Mutating a nanobody against a SnoaL-like domain-containing protein

The target is a bacterial SnoaL-like domain-containing protein: MTDEQLLGIWNTYQDAWADVPVGERERLLAASVAADVVYTNPLNEGQGLGNLVKHVGGFQVQFPGAHFRTNKLLVQHGQLLAEWTMFNRDGSEFLTAHSYARFNEQGLLVHLAGFWKT

The starting binder is this nanobody, numbered sequentially along its chain: QVQLVESGGGSVQAGGSLRLSCAASGVTGYIFGMGWFRQAPGKQREFVAAISLSSGTTYYADSVKGRFTITRDNAKNTMYLQMDSLKPEDTAVYYCNAYEFGPGWEAYDYWGQGTQVTVSS

Folding the sequences together gives this model.
């Protein structure tokens, strides 16, 4: 996969965490994340695309209008490390944090790990 | 280096419509999104609308939701803002913005020169 393709998949995944209709969230996650994904962060952990859809939807219930902006990426051998900022609905910064992700051979995200202080 | 050129600004009466355009050139990295911000005299620049270039997902400030529509034409590398039901409060300089990851894999914001929109009572 090219760097452009990896960036596009990551950007699509980032869009899924925003305040979008549930059907759009499902489509965005299905387009960026593998069915057998494993995910973990300080709020939750689990596996499977269906569970991730629920987790991301639950996030918007807890933080209405929140959205994310990736600041920096490092990519090597189908893995990425991201620095990102979460913004409140009003555009103020809530926190800056980091994620690890790995792509499978089909170019979909198969491992997602978020790291921040709780 | 990304260069952004806005057009379509002008003066209209309240209730009227305008369509802003933003053409991007000089792209060497990957643009995650494009959008519009505005700045009225004596106020800070504020977010108006954005569109993801990967997914087509659109984002709107609450103050313009339902009245403004952002679209893109990938073939022309151009973004549009259709502004309907304009109010005097929409009077501002409108800036096109692009959010790009360049060769250093860091995000940068690029800005146009701005186009004036004036809505009279």
């Amino acid at each position: 996969m090219t760097d452009e393709q990896l960036l596009g998949i990551w950007n699509t995944y980032q869009d899924a965490w925003a305040d979008v209709p549930v059907g759009e969230r499902e489509r965005l996650l299905a387009a960026s994340v593998a069915a057998d994904v494993v995910y973990t962060n300080p709020l939750n952990e689990g596996q499977g695309l269906g569970n991730l859809v629920k987790h991301v939807g639950g996030f918007q219930v807890q933080f209405p209008g929140a959205h994310f902006r990736t600041n920096k990426l490092l990519v090597q051998h189908g893995q990425l490390l991201a620095e990102w900022t979460m913004f409140n609905r009003d555009g103020s910064e809530f926190l800056t944090a980091h994620s690890y992700a790995r792509f499978n051979e089909q170019g979909l995200l198969v491992h997602l790990a978020g790291f921040w202080k709780t | 280096q990304v260069q952004l050129v806005e057009s379509g600004g002008g003066s209209v009466q309240a209730g009227g419509s305008l369509r802003l355009s933003c053409a991007a050139s000089g792209v060497t990295g990957y643009i995650f999104g494009m959008g519009w911000f505005r700045q009225a005299p004596g106020k800070q620049r504020e977010f108006v609308a954005a569109i993801s270039l990967s997914s087509g997902t659109t984002y709107y400030a609450d103050s313009v939701k339902g009245r403004f529509t952002i679209t893109r034409d990938n073939a022309k590398n151009t973004m549009y803002l259709q502004m309907d039901s304009l109010k005097p409060e929409d009077t501002a300089v409108y800036y096109c913005n692009a959010y790009e990851f360049g060769p250093g894999w860091e995000a940068y914001d690029y800005w146009g020169q701005g186009t004036q929109v004036t809505v009279s009572s």

Nothing here is measured; all structures and outcomes are computed predictions.

The first step puts lysine in place of the binder's Glu106, in CDR3, and the variant is predicted to be a worse binder than the starting design. Glu106 lies against the target's Lys72 and forms a salt bridge with it, whereas lysine only grazes target Asn71 and Lys72. Replacing an attractive pair with like charges probably explains the loss. The starting design remains the running best.

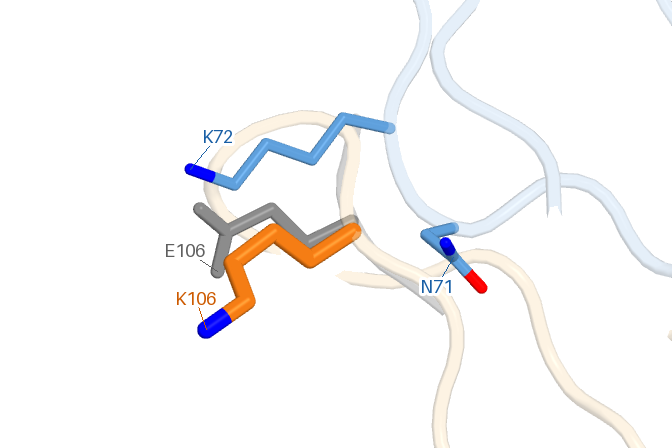
Lysine (orange) in place of Glu106 (gray), with the target's Asn71 and Lys72 in blue. Dashes in these pictures mark polar contacts in a single prediction; the discussion ignores those that don't recur across predictions.

With leucine in place of Phe32, in CDR1, the binder is expected to bind about as strongly. Phenylalanine rests on the target's Leu7, Trp10 and Asn11, with a backbone hydrogen bond to Asn11. Leucine gives up that bond and Trp10 but still meets Leu7 and Asn11, so a smaller hydrophobic group seems sufficient. The mutation is not kept.

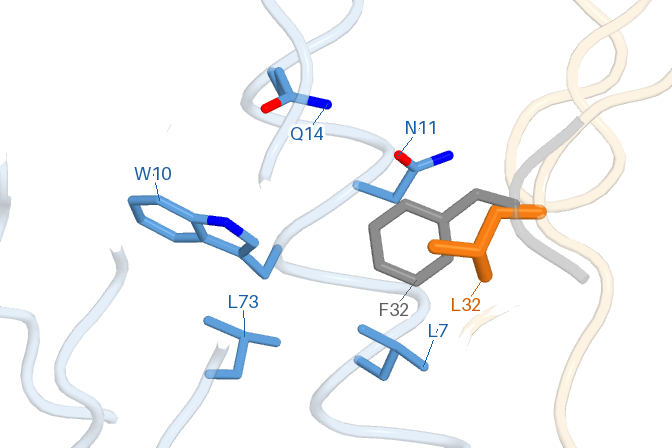
Leucine in place of Phe32, near the target's Leu7, Trp10 and Asn11.

Setting threonine in place of Phe101, in CDR3, against the running best gives the predicted advantage to the running best. The ring lies along the target strand from Thr70 to Leu73, while threonine finds no lasting contact. The salt bridge from binder Glu106 to target Lys72 also disappears. Threonine is probably too small and polar to fill this space.

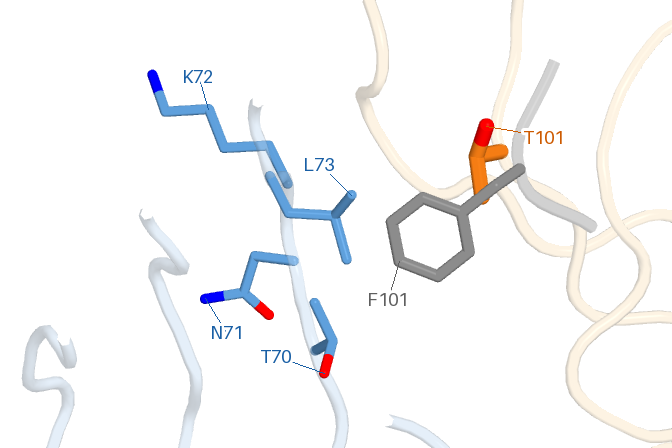
Threonine in place of Phe101, beside the target's Thr70 to Leu73.

Arginine in place of Gly33, in CDR1, shifts predicted binding favorably. Glycine has no stable contact, but arginine reaches the target's Asp15 for a salt bridge and hydrogen-bonds to the backbone of target Phe68. Linking a helix and a strand in this way appears to outweigh nearby losses, including the hydrogen bond from binder Phe32 to target Asn11. This variant becomes the running best.

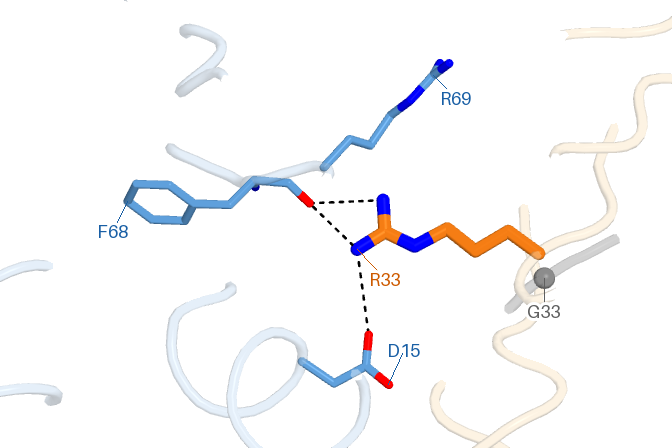
Arginine in place of Gly33, with the target's Asp15, Phe68 and Arg69.

With glycine in place of Tyr30, in CDR1, modelled binding goes down. Tyrosine leans on Glu4 in the target's first helix, and glycine leaves that surface uncovered. The missing side chain, perhaps together with a looser loop, is the likely cause. Tyr30 stays.

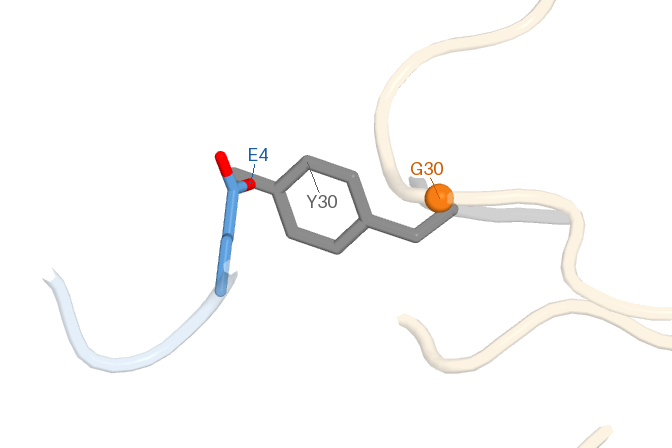
Glycine in place of Tyr30, near the target's Glu4.

The variant with tryptophan in place of Phe101 is predicted to be a far worse binder than the running best. The larger ring still touches the target's Thr70, Asn71 and Leu73, but loses the contacts that phenylalanine makes here with Leu7 and Lys72. It may be too bulky to settle between helix and strand, although these changes alone hardly explain so large a drop.

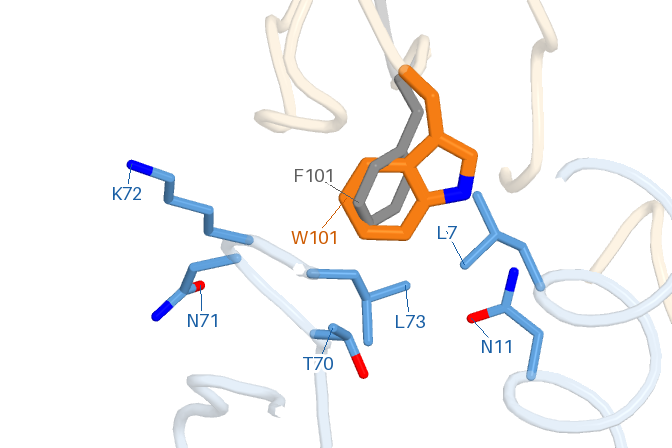
Tryptophan in place of Phe101, with the target's Leu7, Asn11 and Thr70 to Leu73.

If the binder takes glycine in place of Tyr99, in CDR3, it is expected to bind much less strongly. Tyrosine lies against the target's Arg69 and hydrogen-bonds to the backbone of Thr70; glycine does neither. Binder residues Phe32, Thr57 and Phe101 also lose contacts, suggesting that this tyrosine helps seat the wider interface. It is retained.

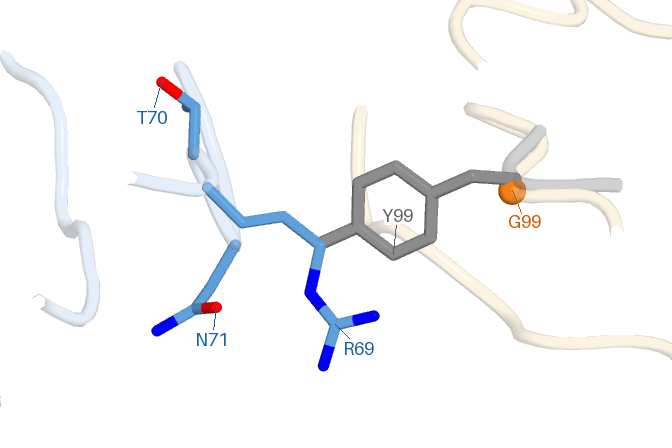
Glycine in place of Tyr99, beside the target's Arg69, Thr70 and Asn71.

Comparing asparagine in place of Ile31, in CDR1, with the running best gives the computed advantage to the variant. Isoleucine has no persistent contact, whereas asparagine meets the target's Leu7. The pose also adjusts: binder Tyr30 gains a backbone hydrogen bond to target Asn11 and binder Ser54 bonds to target Thr12, while other contacts lapse, including binder Thr57's bond to target Glu24. The benefit may come from this rearrangement as much as from asparagine itself. Asn31 joins Arg33 in the running best.

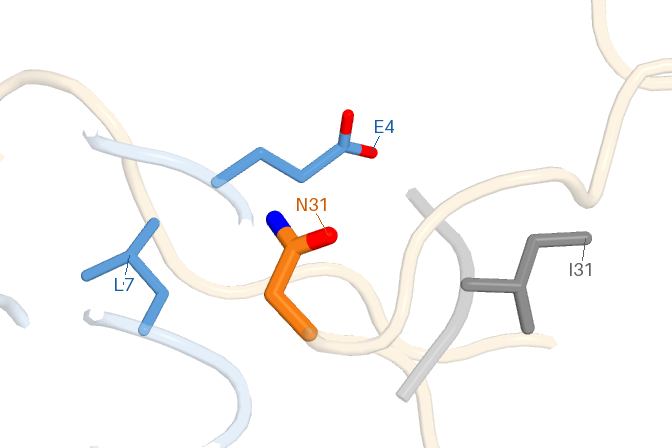
Asparagine in place of Ile31, with the earlier binder overlaid on the new pose, near the target's Glu4 and Leu7.

Glutamine in place of Tyr99 shifts predicted binding sharply for the worse. It hydrogen-bonds to the target's Arg69, but replaces neither the ring's contact with that residue nor the bond to the Thr70 backbone. The binder's Ser52 and Ser54 also lose their bonds to target Asn11. A polar tip alone seems a poor substitute for tyrosine.

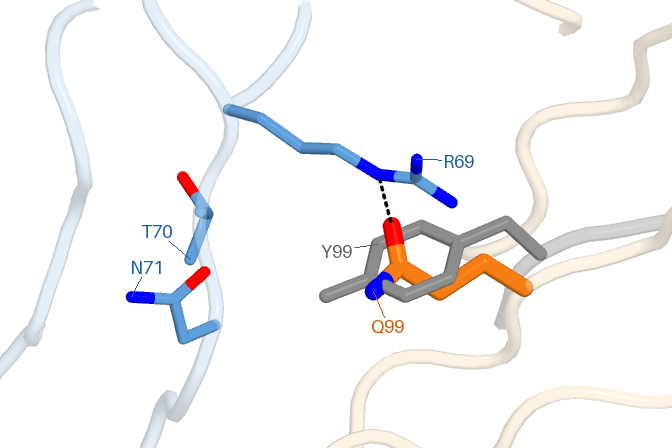
Glutamine in place of Tyr99, with the target's Arg69, Thr70 and Asn71.

With tyrosine in place of Ser54, in CDR2, modelled binding falls steeply. Serine fits close to the target helix at Gly8 and Asn11, hydrogen-bonding to Asn11 and Thr12. Tyrosine touches Gly8 and Ile9 but makes none of those bonds, and the binder's Tyr30 and Ser52 lose theirs to Asn11. The ring probably prevents the close approach this network needs.

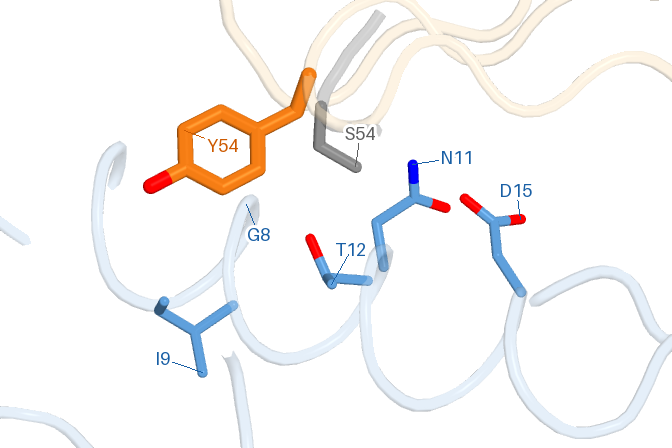
Tyrosine in place of Ser54, near the target's Gly8, Ile9, Asn11 and Thr12.

Next door, tyrosine in place of Ser55 is predicted to make a far worse binder than the running best. Serine touches the target's Thr12 and hydrogen-bonds to Asp15. Tyrosine keeps Thr12 and reaches target Leu28 and Ala31, but the Asp15 bond goes, as do the bonds from binder Ser52 and Ser54 to target Asn11. Extra hydrophobic contact apparently cannot repay those losses, and the serines stay.

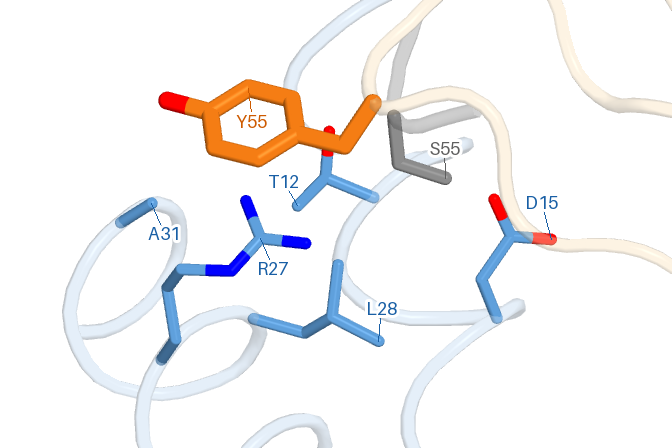
Tyrosine in place of Ser55, with the target's Thr12, Asp15, Leu28 and Ala31.

Given aspartate in place of Asn31, the binder is expected to bind less strongly. Asparagine's contact with target Leu7 vanishes, aspartate finds no steady partner, and the binder's Tyr30 and Ser52 lose hydrogen bonds to target Asn11. A new salt bridge from binder Lys65 to target Asp19 does not appear to compensate. Negative charge may be unwelcome near this acidic helix, and Asn31 is kept.

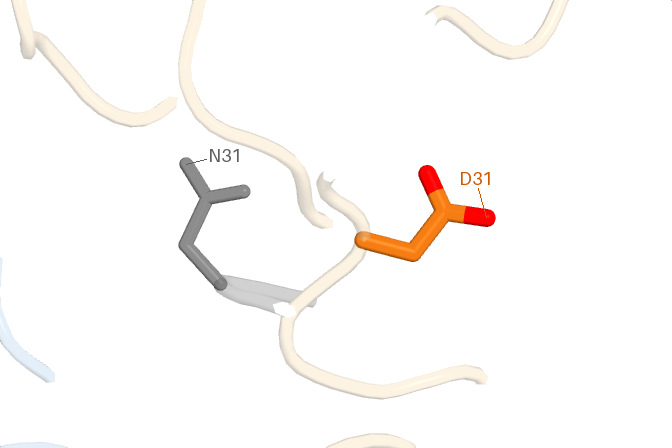
Aspartate in place of Asn31, with the earlier binder overlaid on the new pose.

The next step returns to leucine in place of Phe32, now flanked by Asn31 and Arg33, and the prediction is roughly a tie with the running best. Here phenylalanine only brushes the target's Asn11, while leucine contacts Leu7 and Asn11 and makes a backbone hydrogen bond to the latter. However, binder Tyr30 loses its bond to Asn11 and binder Asn31 leaves Leu7, so gains and losses seem to cancel. Phe32 remains.

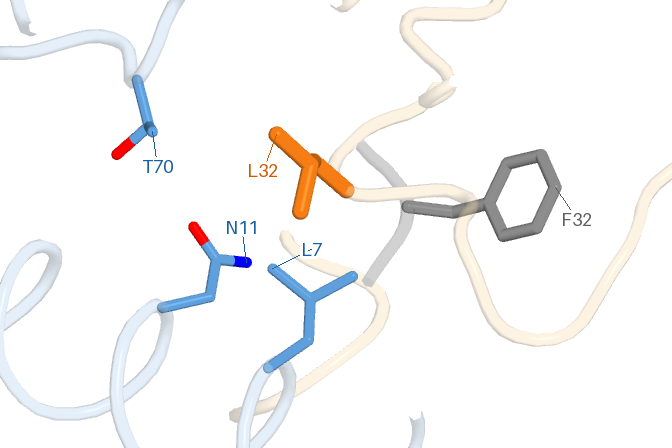
Leucine in place of Phe32, with the target's Leu7, Asn11 and Thr70.

Asparagine in place of Tyr59, in CDR2, brings a large unfavorable shift in computed binding. Tyrosine hydrogen-bonds to the target's Asp15 while resting against Ala18 and His67. Asparagine, presumably too short for either job, merely skims His67. The binder's Arg33 also loses its bond to the backbone of target Phe68.

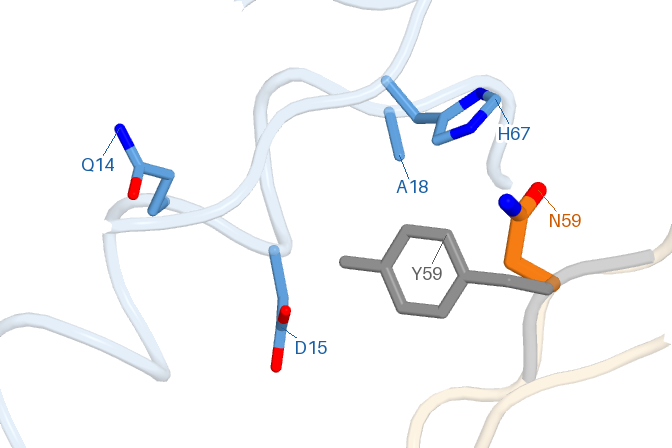
Asparagine in place of Tyr59, near the target's Asp15, Ala18 and His67.

With threonine in place of Tyr99, predicted binding goes down. Like glutamine, it hydrogen-bonds to the target's Arg69 but lacks the ring contact and the bond to the Thr70 backbone. Binder Arg33 loses its bond to target Phe68 and sits near the like charge of Arg69. The contacts do not show why threonine costs less than glutamine.

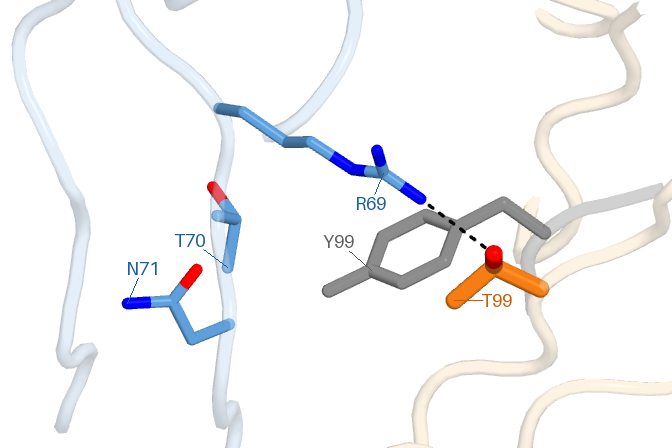
Threonine in place of Tyr99, beside the target's Arg69, Thr70 and Asn71.

The variant with serine in place of Gly29, in CDR1, is modelled as a worse binder than the running best. Both residues scarcely reach the target's Glu4, so direct contact offers no explanation. Binder Tyr30 loses its bond to target Asn11, and binder Ser54 its bond to the target's Thr12 backbone. Glycine may allow a loop shape that serine resists, and it stays.

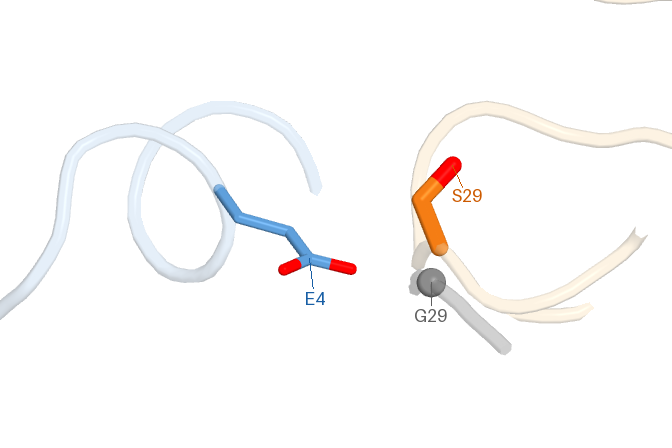
Serine in place of Gly29, near the target's Glu4.

If the binder takes isoleucine in place of Phe101, it is predicted to bind more strongly. In the running best, phenylalanine touches the target's Asn11, Thr70 and Leu73; isoleucine touches only Leu7. The binder's Tyr30 and Phe32 also settle onto Leu7, as Asn31 leaves it and Tyr30 loses its bond to Asn11. Given the results for threonine and tryptophan, a medium-sized hydrophobic side chain may be what lets these loops gather around Leu7. The mutation is carried forward.

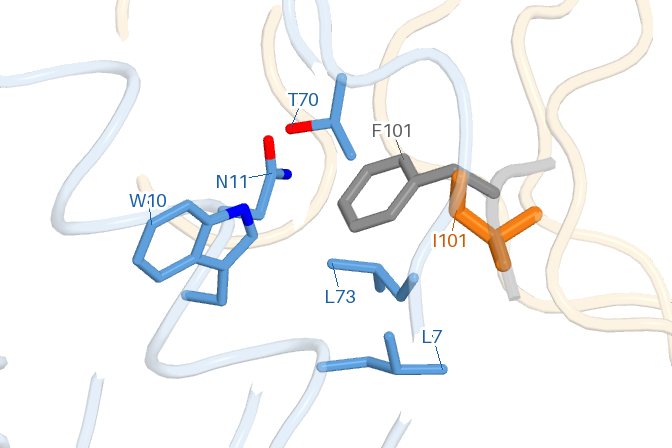
Isoleucine in place of Phe101, with the target's Leu7, Trp10, Asn11, Thr70 and Leu73.

The best design overall carries Asn31, Arg33 and Ile101, and is predicted to bind far better than the start, with a confidently modelled interface: QVQLVESGGGSVQAGGSLRLSCAASGVTGYNFRMGWFRQAPGKQREFVAAISLSSGTTYYADSVKGRFTITRDNAKNTMYLQMDSLKPEDTAVYYCNAYEIGPGWEAYDYWGQGTQVTVSS

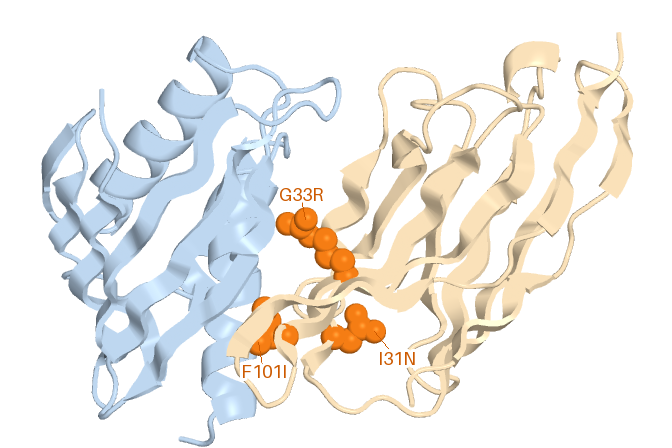
The whole final complex, with the target pale blue, the binder pale orange and the side chains that differ from the start as orange spheres.

The predictions favor a binder that spans the target's first helix and the strand running from His67 to Val75. Around target Asn11 and Asp15, they favor a close polar network: small serines at binder positions 54 and 55, a tyrosine at 59 long enough to reach Asp15, and an arginine at 33 to pair with its charge. Near target Glu4 and Leu7, they prefer glycine at 29, tyrosine at 30, neutral asparagine at 31 and a compact hydrophobic isoleucine at 101, while 32 accepts phenylalanine or leucine.

Along the strand, the predictions favor the binder's Tyr99, for both its ring and its hydrogen bond, and Glu106 facing target Lys72. Binder residues Ser52, Trp105, Ala107 and Asp109 also make modelled contacts, but no step tests them. The changes to avoid are bulky rings at 54 and 55, smaller substitutes for the tyrosines at 30, 59 and 99, positive charge at 106, negative charge at 31, and either a small polar or an oversized side chain at 101.